# Side-chain changes in an antibody Fv against an HMA domain protein

Target, an HMA domain-containing protein from the Microgenomates group: MTTIIKLSNLTCPACQKVTQNRIGKISGVTEVKVDLVSGKAEINAGRVINNEEVTAALQGTPYQIV

Starting Fv: VH: QVQLQESGPGLVEPSGTLSLTCAVSGGSINSDYWWTWVRQTPGTGLEWIGEIDVNGTTDYNPSLKSRVTISVDKSKNQFSLKLSSVIAADTAAYYCARQVGDTLPLDYWGQGTLVTVSS VL: DIQMTQSPSSLSASVGDRVSITCRASQNIYNLLNWYQQKPGKAPKLLINAASTLQSGVPSRVSGSGSGTDFTLTISSLQSEDFATYYCQQYYSDPFTFGQGTKVEIK

Co-folded model of the target and the binder:
Amino acid sequence: MTTIIKLSNLTCPACQKVTQNRIGKISGVTEVKVDLVSGKAEINAGRVINNEEVTAALQGTPYQIV
Amino acid sequence: QVQLQESGPGLVEPSGTLSLTCAVSGGSINSDYWWTWVRQTPGTGLEWIGEIDVNGTTDYNPSLKSRVTISVDKSKNQFSLKLSSVIAADTAAYYCARQVGDTLPLDYWGQGTLVTVSS
Amino acid sequence: DIQMTQSPSSLSASVGDRVSITCRASQNIYNLLNWYQQKPGKAPKLLINAASTLQSGVPSRVSGSGSGTDFTLTISSLQSEDFATYYCQQYYSDPFTFGQGTKVEIK
């Protein structure tokens, strides 16, 4: 299953590393690809990953679903 | 308690290659962390050299990128730094450190090792 | 590269003093700033992540504030173990640059 979302404030490679690592810790996620140019996050998992789970994983960062 | 320890030659000839290894104990090299090299010269402060994740993905300081290689060996629980074509300005204390992958601070550091580029 | 400029470069203070160290980023870094303490002959020690979040084991007299470009590390009542050099580091964009350091010396 692939979930595609768009994230704000992805201005740097550090943003990419943080968002990939945090989203990657969501239960069932197998791979996360974040593209700095488009702001898209491709989330591969054994299930659909909902926006609420992603928002919780990114709590305390400037990166938000748009 | 995680501990990091640098090792390698303390003296390198000009144009040679600086080669250091960081041994990690009390924890493992895994996907929760990035593994970082930082150097400090007397009077110039701290400079981030680069880092590597458990899968071998690297990120290097652009000012050093043409001369830097960072590698990881999961089976030995170690990561390494090579800096080629060294000059006097590369004389520094070299630290390895652990970066927390979701918040990005350097939470554990090695003791540091002085590397001198001889003339 | 994002330049991090600390002020002052050094200060002299007595036990019990309130001291503040500033760090200015050359562009907006949001709250993506760490503070480290380094004593002579030792590696840096992480004090603060994300401008204001104290690391475990850091005494409550140490605090961080600021966002955007201007950040402050404050020690509300200086103790003998606080005499050290302090560095800020941005982690908004690689290379993750450090300030030049602020040396806090005993008066």
């Amino acid at each position: 299953m692939t979930t595609i979302i768009k994230l704000s404030n992805l201005t740097c490679p550090a943003c990419q590393k943080v968002t990939q690592n945090r989203i990657g810790k969501i239960s069932g996620v197998t791979e996360v690809k974040v593209d700095l140019v488009s702001g898209k996050a491709e989330i591969n998992a054994g299930r659909v990953i909902n926006n609420e789970e992603v928002t919780a994983a990114l709590q305390g960062t400037p990166y938000q679903i748009v | 308690q995680v501990q990091l320890q640098e090792s390698g030659p303390g003296l390198v000839e000009p144009s040679g290659t600086l080669s250091l290894t960081c041994a990690v104990s009390g924890g493992s090299i895994n996907s929760d962390y990035w593994w970082t090299w930082v150097r400090q010269t007397p009077g110039t402060g701290l400079e981030w050299i680069g880092e590597i994740d458990v899968n071998g993905t690297t990120d290097y300081n652009p000012s050093l990128k043409s001369r830097v290689t960072i590698s990881v060996d999961k089976s030995k629980n170690q990561f390494s730094l090579k800096l080629s074509s060294v000059i006097a300005a590369d004389t520094a204390a070299y630290y390895c450190a652990r970066q927390v992958g979701d918040t990005l601070p350097l939470d554990y550091w090695g003791q540091g090792t002085l590397v001198t580029v001889s003339s | 590269d994002i330049q991090m400029t600390q002020s002052p470069s050094s200060l002299s203070a007595s036990v019990g003093d309130r001291v503040s160290i500033t760090c200015r980023a050359s562009q907006n870094i949001y709250n993506l700033l760490n503070w480290y303490q380094q004593k002579p002959g030792k590696a840096p020690k992480l004090l603060i992540n994300a401008a204001s979040t104290l690391q475990s084991g850091v005494p409550s007299r140490v605090s961080g504030s600021g966002s955007g470009t201007d950040f402050t590390l404050t020690i509300s009542s200086l103790q003998s173990e606080d005499f050290a050099t302090y560095y800020c580091q941005q982690y908004y964009s690689d290379p993750f640059t450090f300030g030049q350091g602020t040396k806090v010396e005993i008066k």

The site combined a helical face of the target (Pro13, Ala14, Lys17, Val18, Asn21, Arg22) with loop residues including Asn9, Thr11, Cys12 and Pro62. In the starting model, acidic VH side chains paired with Lys17 and Lys25, while VL lay against Asn9, Thr11, Pro13, Ala14 and Pro62.

Binder residues always carry a VH or VL label here, and unlabelled residues belong to the target. Numbering runs sequentially along each chain rather than following an antibody scheme. All structures and shifts in binding were predicted, and none was measured.

## Step 1: VL Tyr30Phe and VL Tyr92Phe

VL Tyr30, in CDR-L1, hydrogen-bonded to Asn9 and rested against Pro62, while VL Tyr92, in CDR-L3, touched Thr11. Relative to the starting design, the two changes strengthened the predicted association, and both were carried forward.

VL Phe30 packed against Asn9 and Pro62. VL Phe92 contacted Asn9 and Thr11, with a backbone hydrogen bond to Thr11, while VL Phe96 lost its contact with Ala14. Removing the hydroxyls may have let the rings settle against the loops at a lower desolvation cost, though neither change can be credited alone.

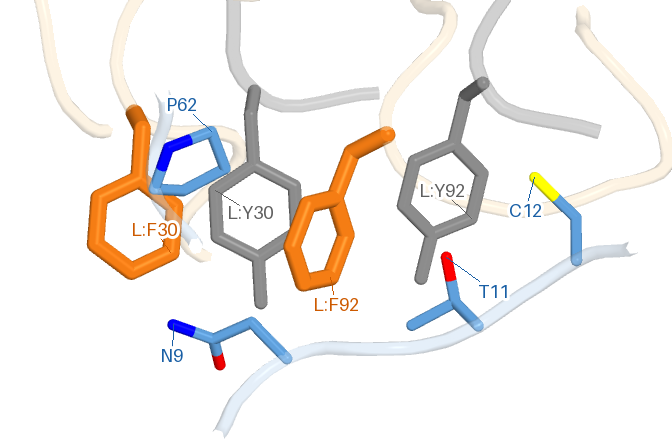
VL Tyr30Phe and VL Tyr92Phe near Asn9, Thr11, Cys12 and Pro62, with old side chains gray, new ones orange and target residues blue. These views use one predicted model apiece and draw its polar contacts as dashes; the text counts only contacts that most of the models share.

## Step 2: VH Gly101Ala

VH Gly101, in CDR-H3, only grazed Val18. With alanine there, the binder likely ranked alongside the best design so far, and the change was not kept.

VH Ala101 touched Lys17. There seemed to be room for a methyl group, but the contact brought no evident benefit in this background.

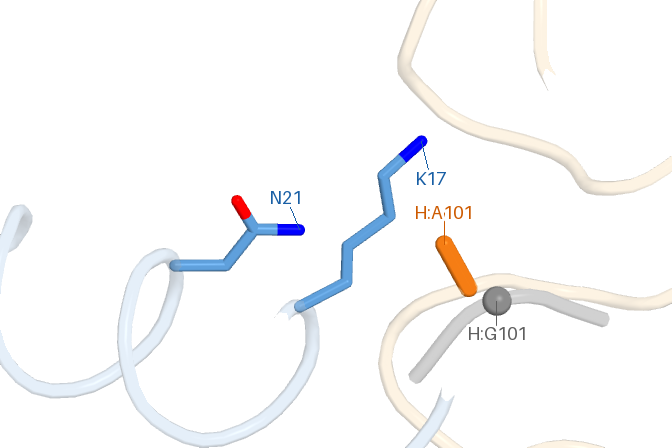
VH Gly101Ala beside Lys17 and Asn21.

## Step 3: VL Phe30Leu

VL Phe30 lay against Asn9 and Pro62. With leucine in its place, the binder was predicted to hold the target far less firmly, so the phenylalanine stayed.

The variant could not be placed on the target with confidence. Aromatic rings stack well on proline, and a branched leucine probably could not reproduce that flat surface despite being hydrophobic.

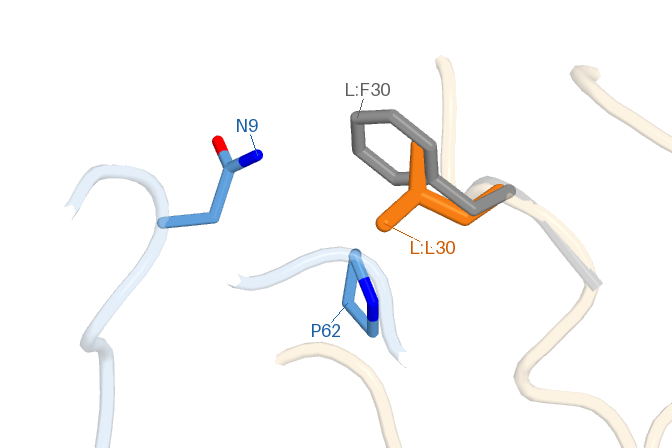
VL Phe30Leu, laid onto the earlier design's pose, with Asn9 and Pro62.

## Step 4: VH Asp53Thr

In the best design so far, VH Asp53 of CDR-H2 formed a salt bridge with Lys17. The threonine variant's predicted affinity decreased sharply, and it was dropped.

No reliable binding geometry emerged. Threonine is polar but neutral, so the likely cost was the loss of a countercharge for the lysine.

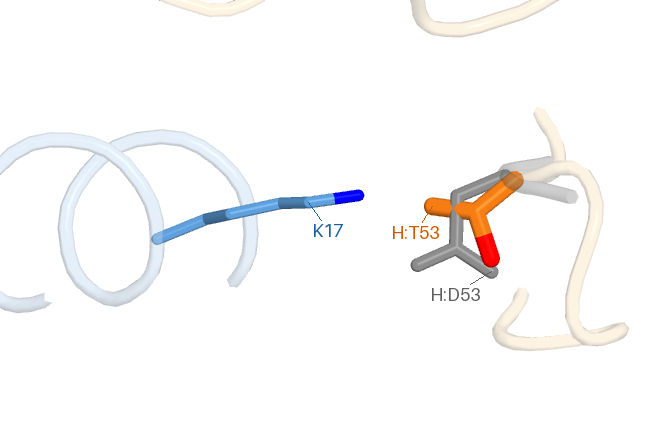
VH Asp53Thr next to Lys17, superimposed on the earlier design's pose.

## Step 5: VL Phe30Glu

This change put a carboxylate where the VL Phe30 ring met Asn9 and Pro62. The computed consequence was greatly weakened binding, and the change was discarded.

The modelled complex was too uncertain to read contacts from. Glutamate offers no ring to the proline and is costly to bury without a positive partner, and either could explain the loss.

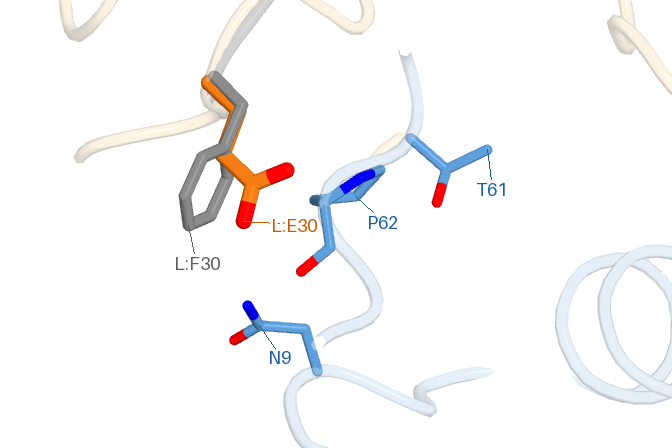
VL Phe30Glu on the earlier design's pose, with Asn9, Thr61 and Pro62.

## Step 6: VH Asp102Gln

VH Asp102, in CDR-H3, made a salt bridge with Arg22. Relative to the best design so far, glutamine greatly weakened the predicted association and was not adopted.

The Fv no longer had a well-defined position on the target. An amide can hydrogen-bond to arginine, but it lacks the negative charge that this contact appeared to depend on.

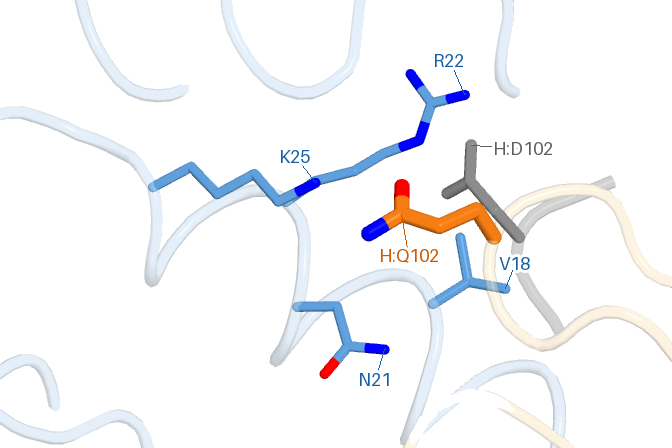
VH Asp102Gln with Val18, Asn21, Arg22 and Lys25.

## Step 7: VH Ser31Asp

VH Ser31, in CDR-H1, made a backbone hydrogen bond with Lys17. With aspartate there, the binder likely ranked above the best design so far, and this variant took its place.

VH Asp31 itself had no stable contact with the target. Instead, its neighbour VH Asp32 gained a salt bridge with Lys17 and a hydrogen bond to Asn21, and VH Asp102 gained packing against Arg22. The benefit therefore looked indirect, perhaps from a shift in the loop or from extra negative charge near a basic helix.

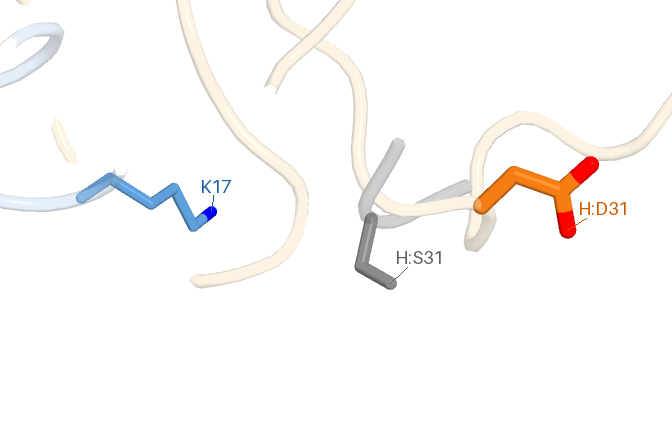
VH Ser31Asp shown with Lys17.

## Step 8: VH Trp34Tyr and VL Phe92Leu

VH Trp34, in CDR-H1, covered Pro13, Ala14 and Lys17. VL Phe92 touched Asn9 and Thr11 and hydrogen-bonded to Thr11 through the backbone. With both replaced, the binder was expected to hold the target much less firmly, and neither change was kept.

There was no trustworthy pose to inspect. Both replacements were smaller and plausibly left gaps, but their separate effects could not be told apart.

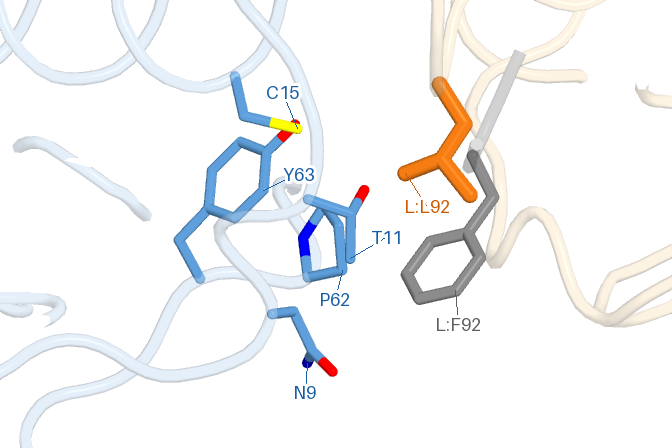
VL Phe92Leu among Asn9, Thr11, Cys15, Pro62 and Tyr63.

## Step 9: VH Asp102Trp

VH Asp102 now both packed against Arg22 and formed a salt bridge with it. The tryptophan variant's computed affinity fell steeply, so the aspartate remained.

The placement of the Fv became uncertain. Tryptophan can stack against arginine, but here it apparently could not replace the ion pair. As with glutamine, lost charge was the simplest explanation, and bulk may have added to it.

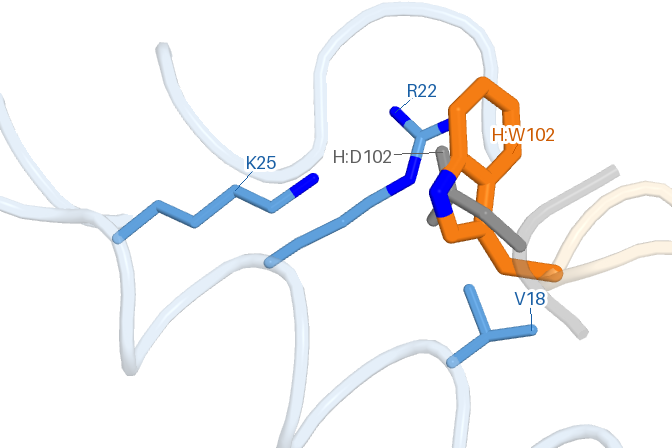
VH Asp102Trp, laid onto the earlier design's pose, near Val18, Arg22 and Lys25.

## Step 10: VH Leu104Gly and VL Phe30Leu

VH Leu104, in CDR-H3, sat against Ala14 and Val18, and VL Phe30 against Asn9 and Pro62. The predicted consequence of changing both was much weaker binding, and the pair was set aside.

No dependable complex was obtained. Glycine removed the side chain from a hydrophobic spot on the helix, which could well be costly. However, VL Phe30Leu had already caused a large predicted loss alone, so this step did not establish how much VH Leu104 mattered.

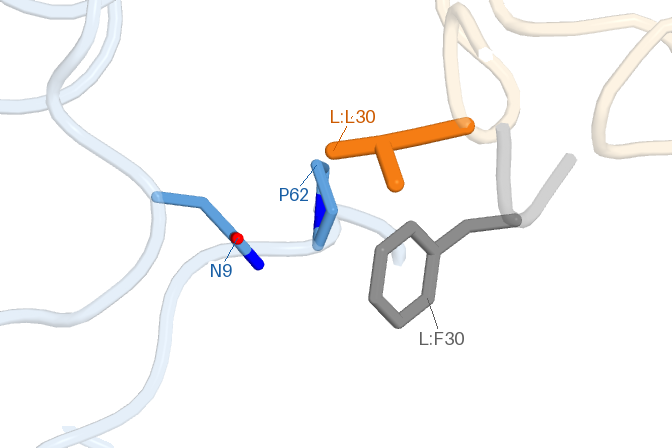
VL Phe30Leu with Asn9 and Pro62.

## Step 11: VH Trp34His and VH Asn55Gln

VH Trp34 spanned Pro13, Ala14 and Lys17, whereas VH Asn55, in CDR-H2, only brushed Lys17. Relative to the best design so far, the two changes severely weakened the modelled association and were dropped.

The binding mode was left unresolved. Losing the broad indole was the more obvious suspect, since histidine, like the earlier tyrosine, covers less surface. Both of those replacements came with a second change, though, so this remained an inference.

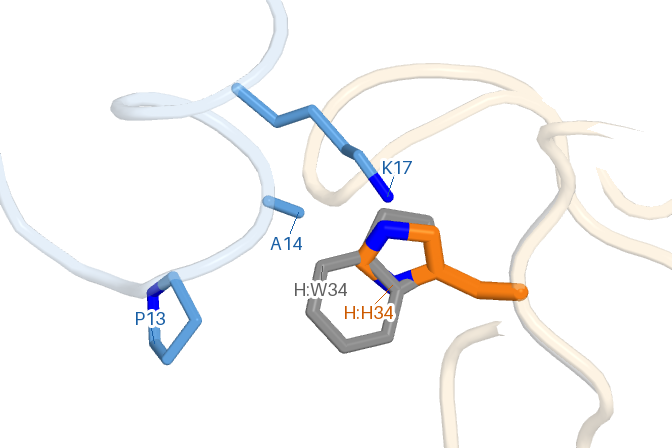
VH Trp34His on the earlier design's pose, facing Pro13, Ala14 and Lys17.

## Step 12: VH Asp32Thr

VH Asp32 held the salt bridge to Lys17 and the hydrogen bond to Asn21 gained in step 7. With threonine there, the binder likely ranked far below the best design so far, which stayed unchanged.

The variant found no convincing pose. A hydroxyl might still serve an asparagine, but it cannot balance a lysine's charge. Together with step 4, this suggested that Lys17 favored having both aspartates around it.

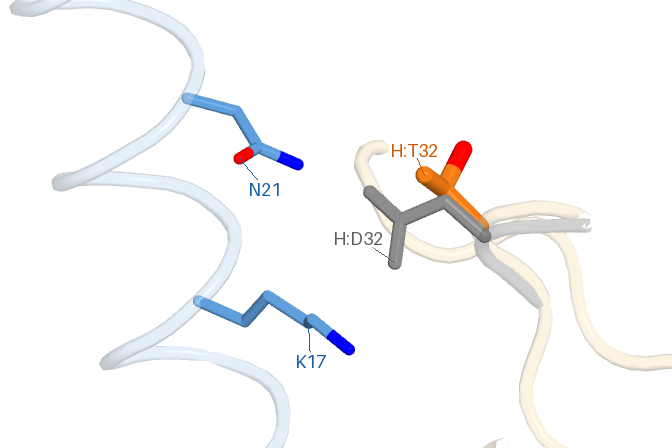
VH Asp32Thr, superimposed on the earlier design's pose, with Lys17 and Asn21.

## Step 13: VL Phe30Ala

This change cut the side chain resting on Asn9 and Pro62 back to a methyl group. The binder was predicted to grip the target far less firmly, and the alanine was not retained.

VL Ala30 made no lasting contact with the target. Alanine adds neither charge nor bulk, so the loss pointed to the missing ring itself, which also fitted the leucine and glutamate results.

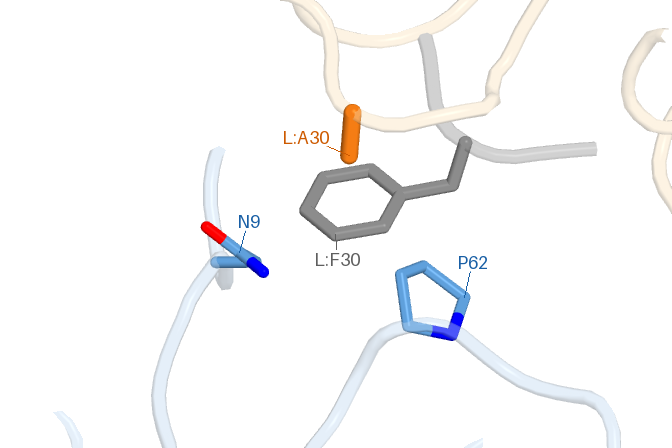
VL Phe30Ala opposite Asn9 and Pro62.

## Step 14: VH Asp102Val and VL Phe30Leu

VH Asp102 packed and paired with Arg22, while VL Phe30 covered Asn9 and Pro62. The double variant's expected affinity decreased greatly, and it was abandoned.

Its position on the target could not be pinned down. Valine was another neutral replacement for the arginine's partner, but VL Phe30Leu could have accounted for the result by itself.

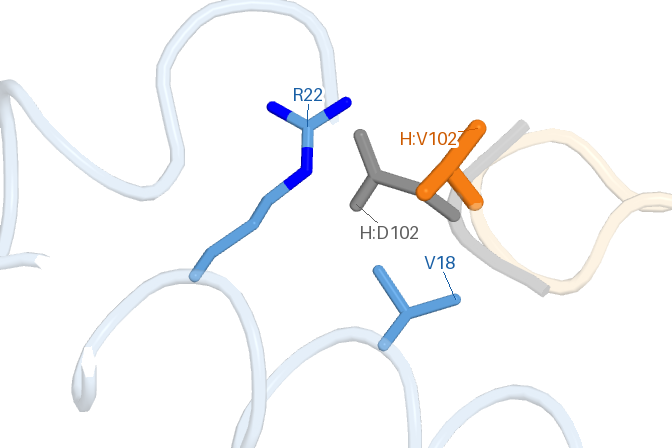
VH Asp102Val, laid onto the earlier design's pose, beside Val18 and Arg22.

## Step 15: VH Gly101Ala

VH Gly101 still only skimmed Val18, but the design now included VH Ser31Asp, which it had lacked in step 2. The predicted consequence this time was strengthened binding, and the variant became the best design so far.

VH Ala101 lightly touched Lys17 and Val18, and VH Asp102 lost its packing against Arg22 while keeping the salt bridge. These contacts did not explain the gain. Alanine may have stiffened CDR-H3 in a way that only helped alongside VH Asp31.

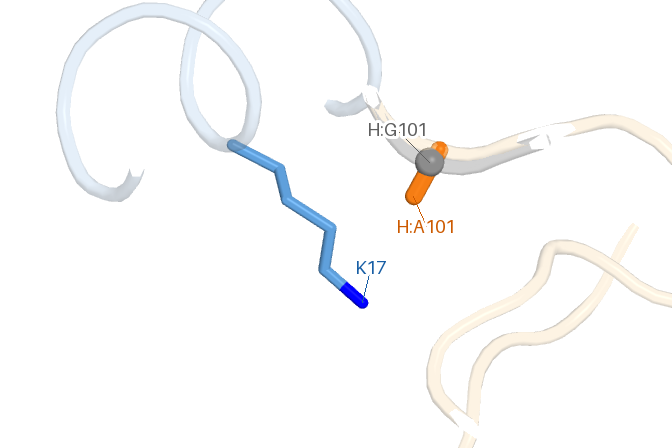
VH Gly101Ala shown with Lys17.

## Step 16: VL Phe92Tyr and VL Phe96Trp

VL Phe92 lay against Asn9 and Thr11, with its backbone hydrogen bond to Thr11, and VL Phe96, also in CDR-L3, touched Cys12. Relative to the best design so far, the changes greatly weakened the computed association, so neither was kept.

VL Tyr92 hydrogen-bonded to Asn9 and retained the backbone bond, but no longer packed as the phenylalanine had. VL Trp96 reached Cys12 and Ala14, while VL Ser93 lost its contact with Thr11. The larger side chains may have disturbed the fit of CDR-L3, although the effect could not be assigned to either one.

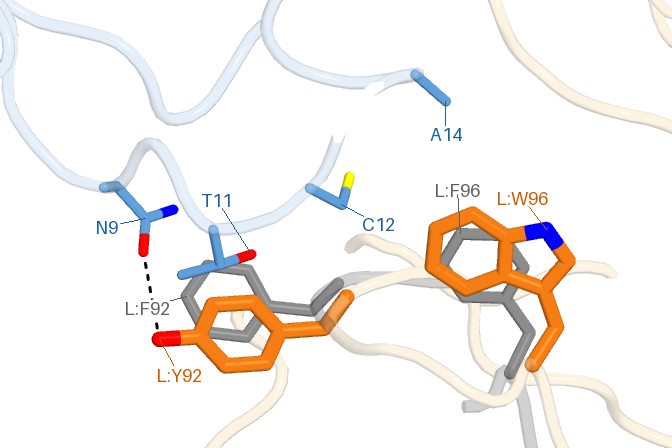
VL Phe92Tyr and VL Phe96Trp with Asn9, Thr11, Cys12 and Ala14.

## Step 17: VH Asp53Val

VH Asp53 lay along Lys17 and formed a salt bridge with it. With valine there, the binder likely ranked far below the best design so far, and the aspartate stayed.

No credible pose resulted. Polar threonine and nonpolar valine had now fared alike, which pointed to the missing charge, though their shared β-branching could also have contributed.

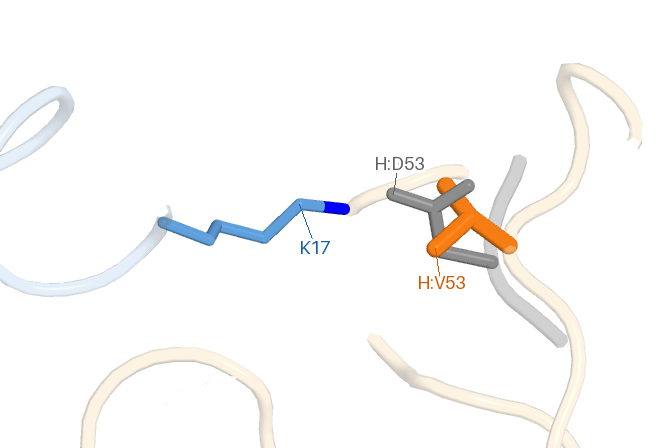
VH Asp53Val on the earlier design's pose, next to Lys17.

## Step 18: VL Phe92Trp

VL Phe92 contacted Asn9 and Thr11 and made the backbone hydrogen bond to Thr11. With tryptophan, the binder was modelled as holding the target much less firmly, and the change was dropped.

VL Trp92 kept those interactions and also reached Pro62, but VL Ser93 again lost its contact with Thr11. The indole may have nudged the loop out of place, although the contacts alone hardly accounted for so large a loss.

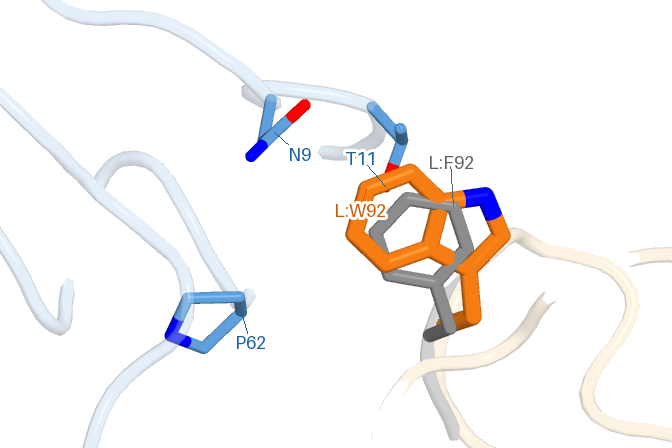
VL Phe92Trp with Asn9, Thr11 and Pro62.

## The resulting design and what the target favors

The best design overall came from step 15: VH: QVQLQESGPGLVEPSGTLSLTCAVSGGSINDDYWWTWVRQTPGTGLEWIGEIDVNGTTDYNPSLKSRVTISVDKSKNQFSLKLSSVIAADTAAYYCARQVADTLPLDYWGQGTLVTVSS VL: DIQMTQSPSSLSASVGDRVSITCRASQNIFNLLNWYQQKPGKAPKLLINAASTLQSGVPSRVSGSGSGTDFTLTISSLQSEDFATYYCQQYFSDPFTFGQGTKVEIK

It carried VH Ser31Asp, VH Gly101Ala, VL Tyr30Phe and VL Tyr92Phe. It was predicted to bind far better than the starting Fv, with moderate confidence in the modelled interface.

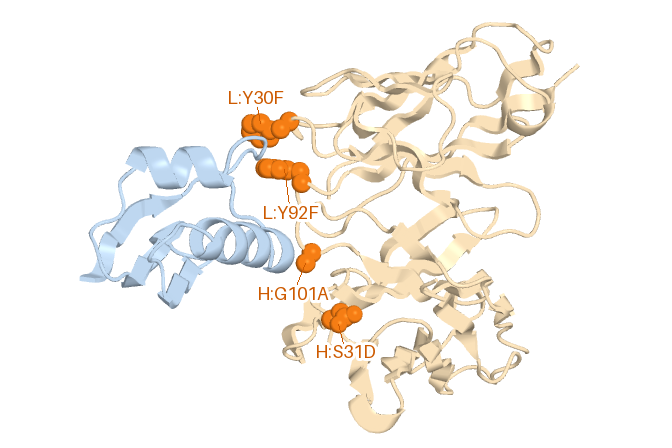
The whole final complex, with the target pale blue, the binder pale orange and side chains that differ from the start as orange spheres.

On the helix, the predictions favored negative charge: VH Asp32 and VH Asp53 around Lys17, and VH Asp102 against Arg22. VH Trp34 and VH Leu104 supplied the nonpolar cover for Pro13, Ala14 and Val18, though neither was changed alone. VH Asp31 and VH Ala101 seemed to help indirectly, the alanine only once that aspartate was present.

On the loops, the predictions favored an aromatic ring at VL position 30, against Asn9 and Pro62, and a ring of phenylalanine's size at VL position 92, against Asn9 and Thr11. They argued against neutral replacements for the salt-bridging aspartates, non-aromatic residues at VL position 30, and extra bulk in CDR-L3, even where it reached more of the target.